Designing a nanobody against the flagellar chaperone FliS

The target was the flagellar secretion chaperone FliS from Desulfobulbaceae.

Target sequence: MNGYTNNYLANQVNTASPEQLMLMLYDGAVRFAALAIKAIEENDPEKRATYINKTYAILSEFSATLDYDQDAQLAENLDALYSYMQQQLMNASLKNDPEPVKEVKTMLSDLRQTWAQAIEQNKQEQQPVQEVNGTTRGKHEHHPLAVAM

Starting nanobody, numbered sequentially along the chain: QVQLVESGGGPVEAGGSLRLSCAASGRTFLILNMAWFRQAPGKEREFLSVLIWLVNSTSIADSVKGRFTMSRDPAKITVYLQMNGLKPEDTAVYYCAADLWGTGGDPDDPDGYDDWGQGTQVTVSS

A model of the two together, with the target as the first chain:
């Protein structure tokens, strides 16, 4: 983890679960993407560079923490998704265009929601209480969260 | 963009079974959801099932629960709809759809899907 990301999380890391830390990184990335969009729209290239770089760095951390031993195909798919978002951030910087950053922000928000739902579902599966709806997922301990964390 | 190709439709006798396939190609890393819909003559497009690709989670519409199941082959980037106990009321064009990251949408709303296959006809005889 690079220096600015470490400082951003230092006080929160001591009390947060690994799942909470992942969601906090997504929340930070969404916020930095929003600030980058604002900077592009206000024609502020210094802030544009700052917030694009901060968003990019979080995506690099997500790629670096992938556990290929858990599920290599899922890890490859996540890496491709993170790399695509990084490409879009660079395109936005090169073209001074907020639209690729808006796409990245939406992708990060949707990923966060998907992970948050998986975290909640995993807590319910660890309790012996029956499922309450028709949603079906694998009942094995091989969980996508183990790949992404 | 993602391209979707359905197969496995055709005529079948009531009580019979079919397995539909939908192979995805192109920028498949963008797939958030893959879904099956059907449209009978004179009716609106009906949601049948959805698979959330990242977590391999499936949901089946109540109308077909117990008869239809959805699954995938991740190596082939393909989803399947296994249809058992087929009835004449199941006669329809069956569509595969993909919802991509970054575009949003409700999983059971056809308007929430970005890419669609051409459809495959299923005809269930009495």
């Amino acid at each position: 983890m690079n220096g600015y990301t470490n400082n951003y999380l230092a006080n929160q890391v001591n009390t947060a679960s690994p799942e909470q830390l992942m969601l906090m990184l997504y929340d930070g990335a969404v916020r930095f993407a929003a600030l980058a969009i604002k900077a592009i729209e206000e024609n502020d290239p210094e802030k544009r560079a700052t917030y694009i770089n901060k968003t990019y760095a979080i995506l690099s951390e997500f790629s670096a923490t992938l556990d290929y031993d858990q599920d290599a195909q899922l890890a490859e798919n996540l890496d491709a998704l993170y790399s695509y978002m990084q490409q879009q951030l660079m395109n936005a910087s090169l073209k001074n265009d907020p639209e690729p950053v808006k796409e990245v922000k939406t992708m990060l928000s949707d990923l966060r929601q998907t992970w948050a739902q998986a975290i909640e579902q995993n807590k319910q599966e660890q309790q012996p209480v029956q499922e309450v709806n028709g949603t079906t997922r694998g009942k094995h301990e091989h969980h996508p969260l183990a790949v992404a964390m | 963009q993602v391209q979707l190709v359905e197969s496995g439709g055709g005529p079948v006798e009531a009580g019979g079974s079919l397995r539909l396939s939908c192979a995805a190609s192109g920028r498949t890393f963008l797939i958030l959801n893959m879904a099956w819909f059907r449209q009978a003559p004179g009716k609106e497009r009906e949601f049948l099932s959805v698979l959330i690709w990242l977590v391999n989670s499936t949901s089946i519409a109540d109308s077909v629960k117990g008869r239809f199941t959805m699954s995938r082959d991740p190596a082939k980037i393909t989803v399947y709809l296994q249809m058992n106990g087929l009835k004449p009321e199941d006669t329809a064009v069956y569509y595969c759809a993909a919802d991509l990251w970054g575009t949003g949408g409700d999983p059971d709303d056809p308007d929430g899907y970005d890419d669609w296959g051409q459809g495959t006809q299923v005809t269930v005889s009495s």

All structures and binding effects here are computed estimates that only experiments could confirm.

Variant 1. Mutating glycine 102 to leucine, in the nanobody's CDR3, sharply diminished predicted binding. The glycine had grazed the target's Glu103, Thr106, Met107 and Asp110, and with leucine the complex could not be modelled reliably. A branched side chain may have been too bulky so close to a target helix.

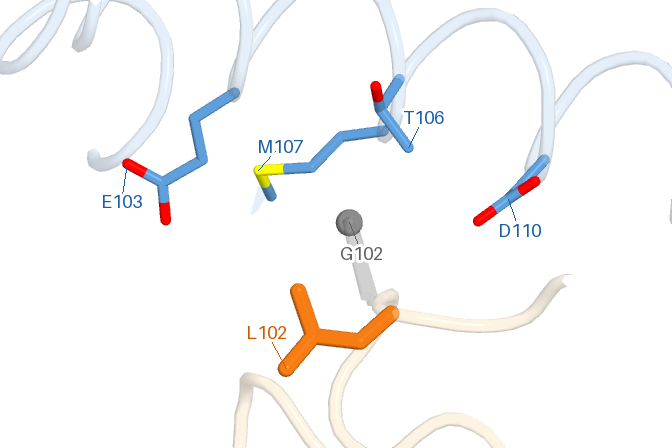
Glycine 102 to leucine, overlaid on the earlier pose by target Glu103, Thr106, Met107 and Asp110, with the old side chain gray, the new one orange and target residues blue. These views use one predicted model apiece and draw its polar contacts as dashes; the text counts only contacts that most of the models share.

Variant 2. Changing threonine 28 to asparagine in CDR1 likely made the nanobody a much looser binder than the current lead, still the starting design. The threonine had only brushed the target's Asn77, and the variant had no dependable binding pose. So faint a contact did not explain so large a loss.

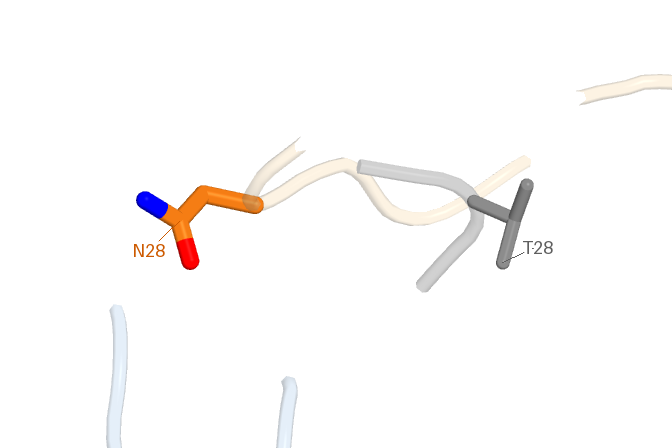
Threonine 28 to asparagine, overlaid on the earlier pose, with no target residue near enough to draw.

Variant 3. With glycine 102 mutated to threonine, the nanobody's predicted hold on the target loosened. Threonine rested against the target's Tyr84 and Glu103, replacing glycine's light contacts along the helix from Glu103 to Asp110. As with leucine, the loop may have needed glycine's small size or backbone freedom more than any added contact.

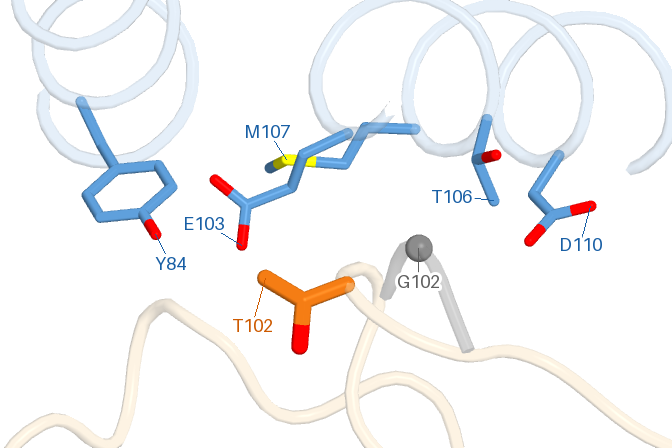
Glycine 102 to threonine, with target Tyr84, Glu103, Thr106, Met107 and Asp110.

Variant 4. The computed affinity conferred by mutating phenylalanine 29 to tryptophan, in CDR1, trailed that of the current lead. Phenylalanine had lain across the target's Ala80, Leu81 and Tyr84. Tryptophan kept the first two but traded Tyr84 for Asn77, and giving up an aromatic neighbor for a polar one was probably a poor exchange.

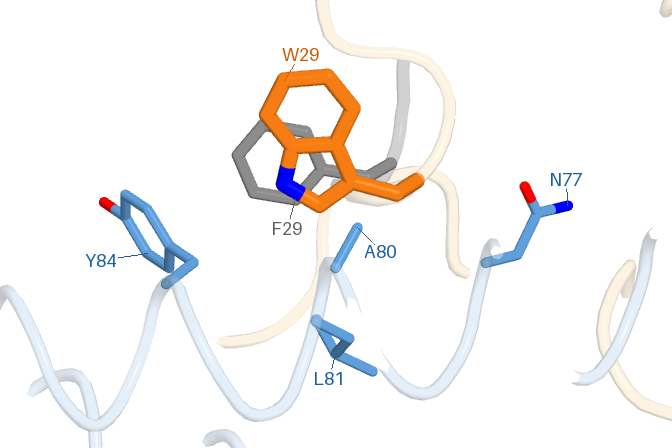
Phenylalanine 29 to tryptophan, with target Asn77, Ala80, Leu81 and Tyr84.

Variant 5. Under two mutations, leucine 30 to methionine in CDR1 and valine 55 to histidine in CDR2, predicted binding was severely impaired. The leucine had leaned on the target's Tyr84 and the valine on Thr114 and Pro144, but the variant could not be placed with confidence. Histidine is larger and more polar than valine and may have fitted badly, though either mutation could have been responsible.

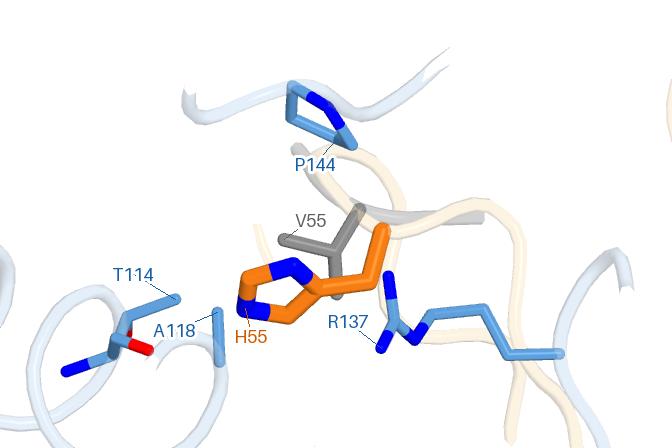
Valine 55 to histidine, overlaid on the earlier pose by target Thr114, Ala118, Arg137 and Pro144.

Variant 6. For the variant combining serine 59 to alanine in CDR2 with glycine 102 to alanine, the predicted affinity declined. Position 59 stayed peripheral, skimming the target's Gly134 as well as Thr135. Ala102 met the target's Thr106 and made a backbone hydrogen bond to Asp110. These contacts looked favorable and left the decline unexplained.

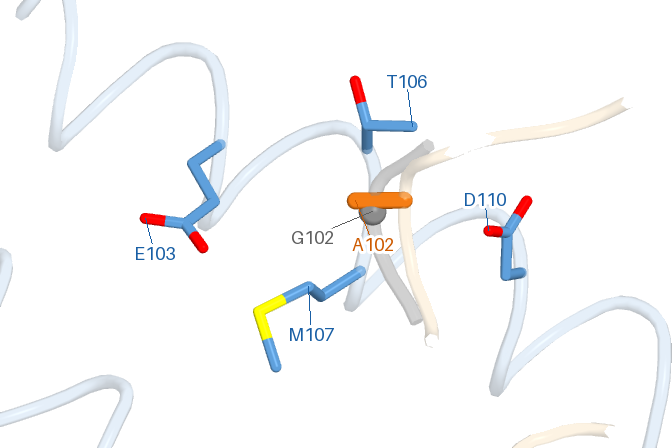
Glycine 102 to alanine in the double mutant, with target Glu103, Thr106, Met107 and Asp110.

Variant 7. Mutating glycine 102 to alanine on its own greatly diminished predicted binding. No trustworthy pose emerged, and it was unclear why the same mutation had cost less alongside Ala59. Leucine, threonine and alanine had all lost to glycine, suggesting that even a methyl group was unwelcome at this point in the loop.

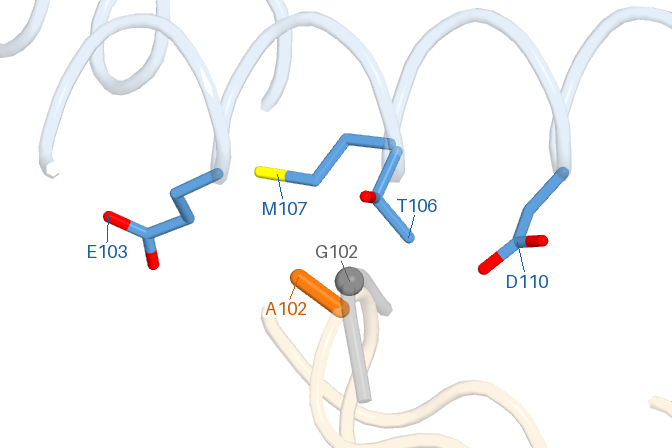
Glycine 102 to alanine alone, with target Glu103, Thr106, Met107 and Asp110.

Variant 8. Changing tryptophan 53 to histidine in CDR2 likely made the nanobody a looser binder than the current lead. Tryptophan had just reached the target's Asn77, whereas histidine made no lasting contact. The backbone hydrogen bond from the nanobody's framework Pro74 to the target's Gln73 also disappeared, so the large ring may have helped position neighboring parts of the binder.

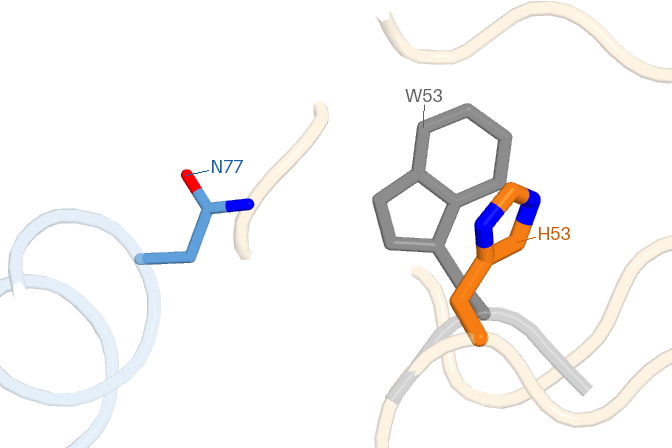
Tryptophan 53 to histidine, with target Asn77.

Variant 9. With valine 55 mutated to serine, the predicted hold on the target loosened drastically. Valine had nestled against the target's Thr114 and Pro144, while the serine variant found no convincing pose. Serine offers a hydroxyl and little greasy surface, so this spot probably needed a nonpolar side chain.

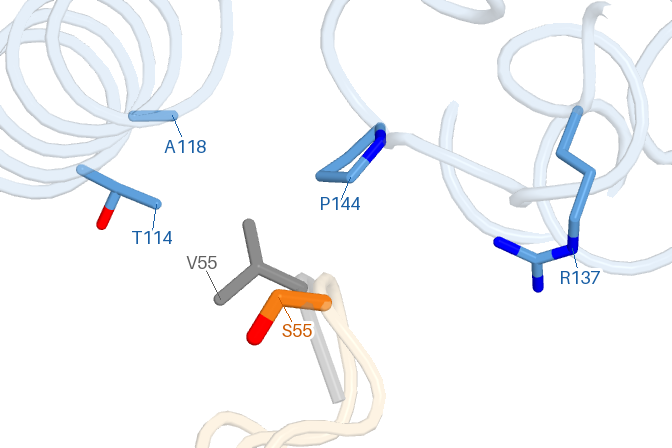
Valine 55 to serine, with target Thr114, Ala118, Arg137 and Pro144.

Variant 10. The computed affinity conferred by serine 59 to proline together with glycine 104 to aspartate, in CDR3, fell far short of the current lead's. The original residues had lightly touched the target's Thr135 and Asp110, respectively, and the new complex was too uncertain to read. Proline could have strained the backbone, or the new aspartate could have repelled Asp110, but the two effects were not separated.

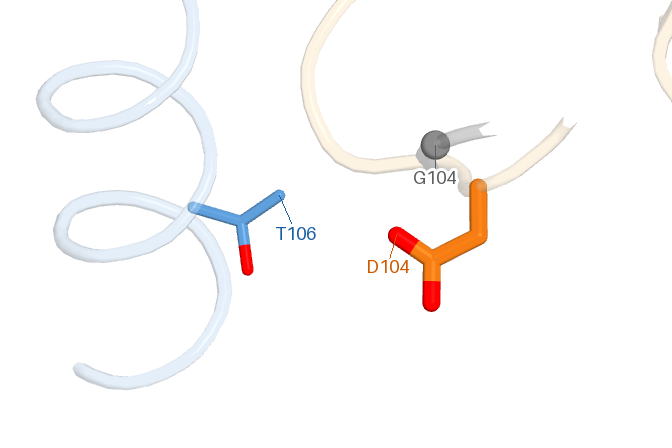
Glycine 104 to aspartate, with target Thr106.

Variant 11. Under the mutation of serine 57 to isoleucine in CDR2, predicted binding improved. Serine had hovered at the edge of the target's Thr135 and Thr136. Isoleucine settled against Gln117 and Gln121, one turn apart on a target helix, and the nanobody's Val55 gained contact with Ala118. Glutamine has a nonpolar stem beneath its polar tip, which likely suited the larger hydrophobic side chain. This variant became the current lead.

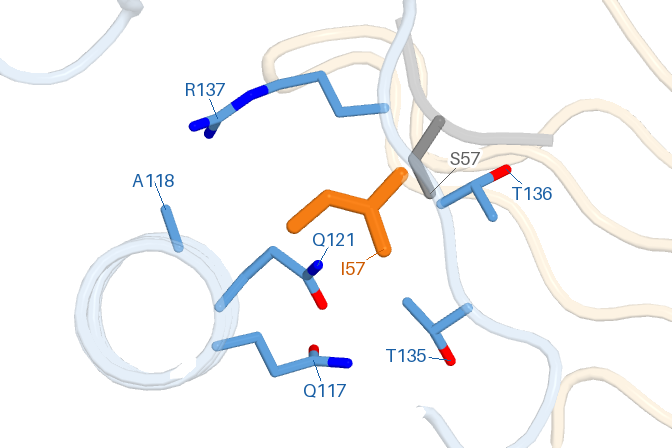
Serine 57 to isoleucine, with target Gln117, Ala118, Gln121, Thr135, Thr136 and Arg137.

Variant 12. For the phenylalanine 29 to leucine variant, the predicted affinity dropped. Leucine kept the target's Ala80 and Leu81 but missed Tyr84, and the hydrogen bond between the nanobody's Pro74 and the target's Gln73 was lost. Both a larger and a smaller replacement had now let go of Tyr84, suggesting that phenylalanine had the shape to span this patch.

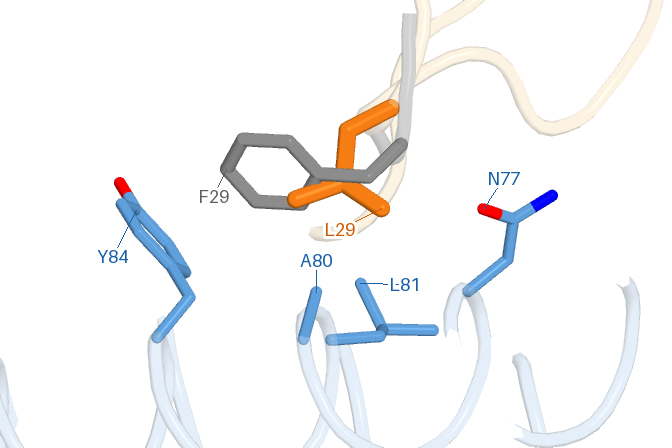
Phenylalanine 29 to leucine, with target Asn77, Ala80, Leu81 and Tyr84.

Variant 13. Mutating leucine 32 to threonine in CDR1 and asparagine 56 to serine in CDR2 strongly diminished predicted binding. The leucine had pressed against the target's Asp110, and the asparagine had hydrogen-bonded to Glu141. The variant gave no reliable structure. Both replacements were shorter and might have fallen short of their partners, but neither was tested alone.

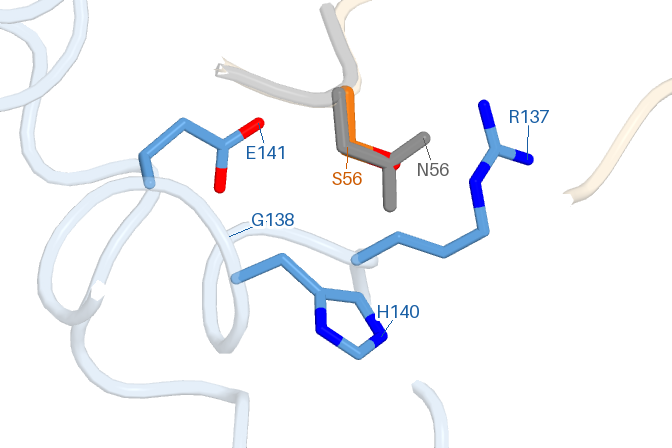
Asparagine 56 to serine, with target Arg137, Gly138, His140 and Glu141.

Variant 14. Changing leucine 30 to arginine likely made the nanobody a tighter binder than the current lead. Arginine kept leucine's contact with the target's Tyr84 and added a salt bridge to Glu103. Its long stem could stand in for leucine while its positive tip reached an acid on another helix, which plausibly explained the gain. Arg30 joined Ile57 in the current lead.

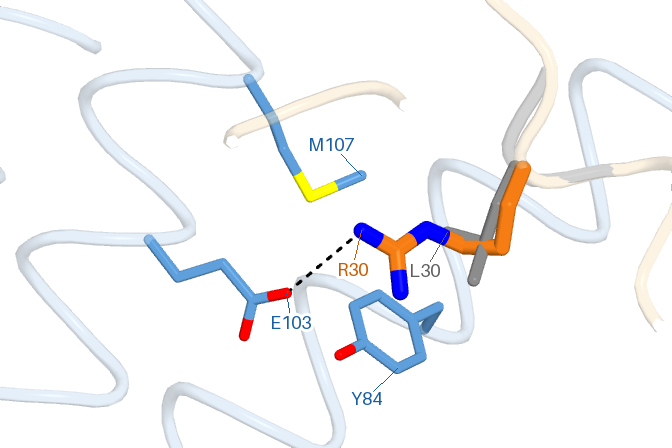
Leucine 30 to arginine, with target Tyr84, Glu103 and Met107.

Variant 15. With tryptophan 101 mutated to tyrosine in CDR3, the predicted hold on the target loosened greatly. Tryptophan had covered the target's Leu81, Met107, Asp110, Leu111 and Thr114, a largely hydrophobic patch between helices. The tyrosine variant could not be confidently positioned. In this version of the nanobody, the smaller ring may have provided too weak an anchor.

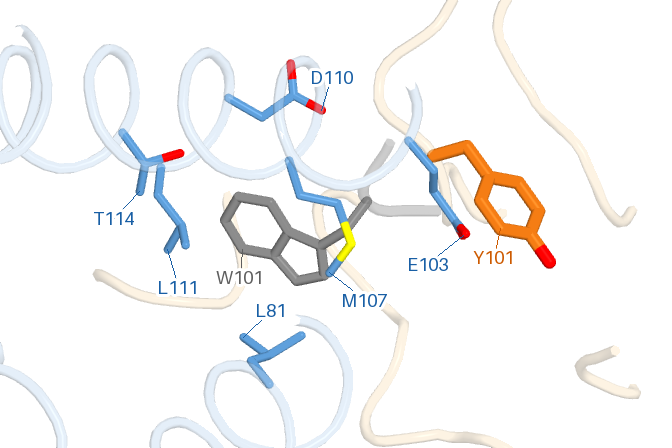
Tryptophan 101 to tyrosine, overlaid on the earlier pose by target Leu81, Glu103, Met107, Asp110, Leu111 and Thr114.

Variant 16. The computed affinity conferred by mutating tryptophan 101 to glycine lagged far behind the current lead's. Again there was no credible pose. Glycine left no side chain to cover the target's Leu81, Met107 and Leu111, presumably removing a major source of hydrophobic contact.

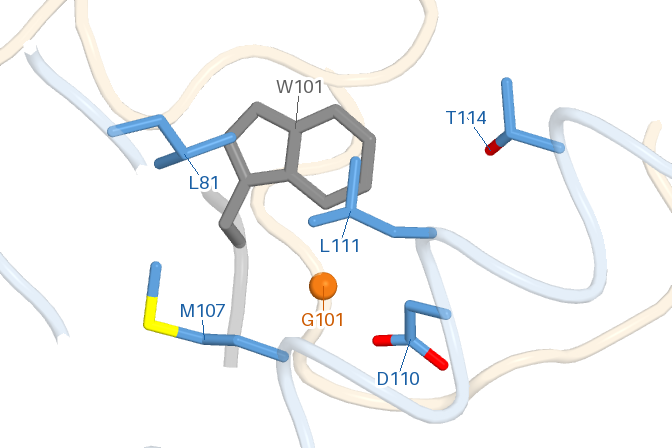
Tryptophan 101 to glycine, with target Leu81, Met107, Asp110, Leu111 and Thr114.

Variant 17. Under the reversion of isoleucine 57 to serine, predicted binding was impaired. Isoleucine had engaged the target's Gln117, Gln121 and Thr135, while serine held on to nothing consistently. The nanobody's Leu32, Leu54 and Val55 also lost contact with the target's Asp110, Leu74 and Ala118, respectively. Ile57 therefore seemed to steady the interface beyond its own contacts, and it stayed.

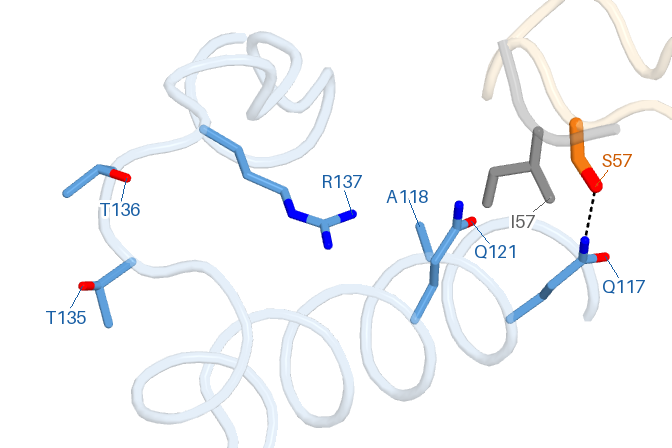
Isoleucine 57 to serine, with target Gln117, Ala118, Gln121, Thr135, Thr136 and Arg137.

Variant 18. For the variant pairing asparagine 56 to valine with tryptophan 101 to tyrosine, the predicted affinity improved. Val56 exchanged asparagine's hydrogen bond with the target's Glu141 for packing against His142. Tyr101 kept all of tryptophan's partners except Thr114. The nanobody's Phe29 gained a backbone hydrogen bond to the target's Asn77, while its Leu54 left Trp115, met Asn77 and made a backbone hydrogen bond to His142. Since tyrosine alone had fared so badly, Val56 may have reseated CDR2 in a way that accommodated the smaller ring. Valine was never tested alone, so the gain belonged to the pair, and both were kept.

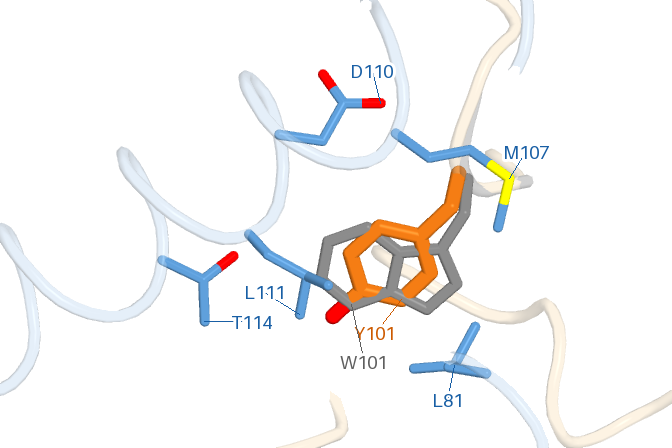
Tryptophan 101 to tyrosine in the double mutant, with target Leu81, Met107, Asp110, Leu111 and Thr114.

That variant was the best overall. It carried Arg30, Val56, Ile57 and Tyr101, had a confidently modelled interface, and was predicted to bind far better than the starting nanobody.

Final sequence: QVQLVESGGGPVEAGGSLRLSCAASGRTFRILNMAWFRQAPGKEREFLSVLIWLVVITSIADSVKGRFTMSRDPAKITVYLQMNGLKPEDTAVYYCAADLYGTGGDPDDPDGYDDWGQGTQVTVSS

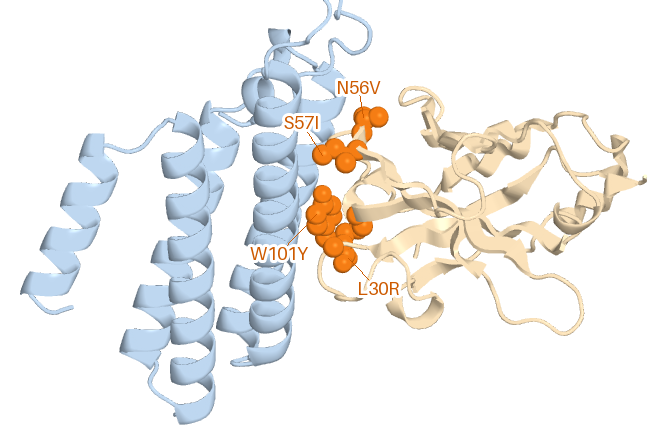
The whole final complex, with the target pale blue, the nanobody pale orange and the side chains that differ from the start as orange spheres.

For this target, the predictions favored a mostly hydrophobic grip on the helices, supported by a well-placed charge. In CDR1, they preferred phenylalanine at 29, spanning the target's Ala80, Leu81 and Tyr84, and arginine at 30, contacting Tyr84 and pairing with Glu103. In CDR2, they favored aliphatic side chains: Leu54 against the target's Leu74, Asn77 and Leu78, Val55 against Thr114, Trp115, Ala118 and Pro144, Val56 against His142, and Ile57 against Gln117 and Gln121. In CDR3, position 101 called for an aromatic ring over the target's Leu81, Met107 and Leu111, with tyrosine succeeding only alongside Val56. Position 102 did best as glycine, whose backbone finally hydrogen-bonded to the target's Asp110, a residue also contacted by the nanobody's Leu32.

The predictions argued against adding a side chain at 102, stripping the ring from 101, resizing Phe29, or putting serine at 55 or 57. They also favored leaving the nanobody's Thr28 and Trp53 in place, since the replacements tried there weakened modelled binding even though both residues made little contact with the target.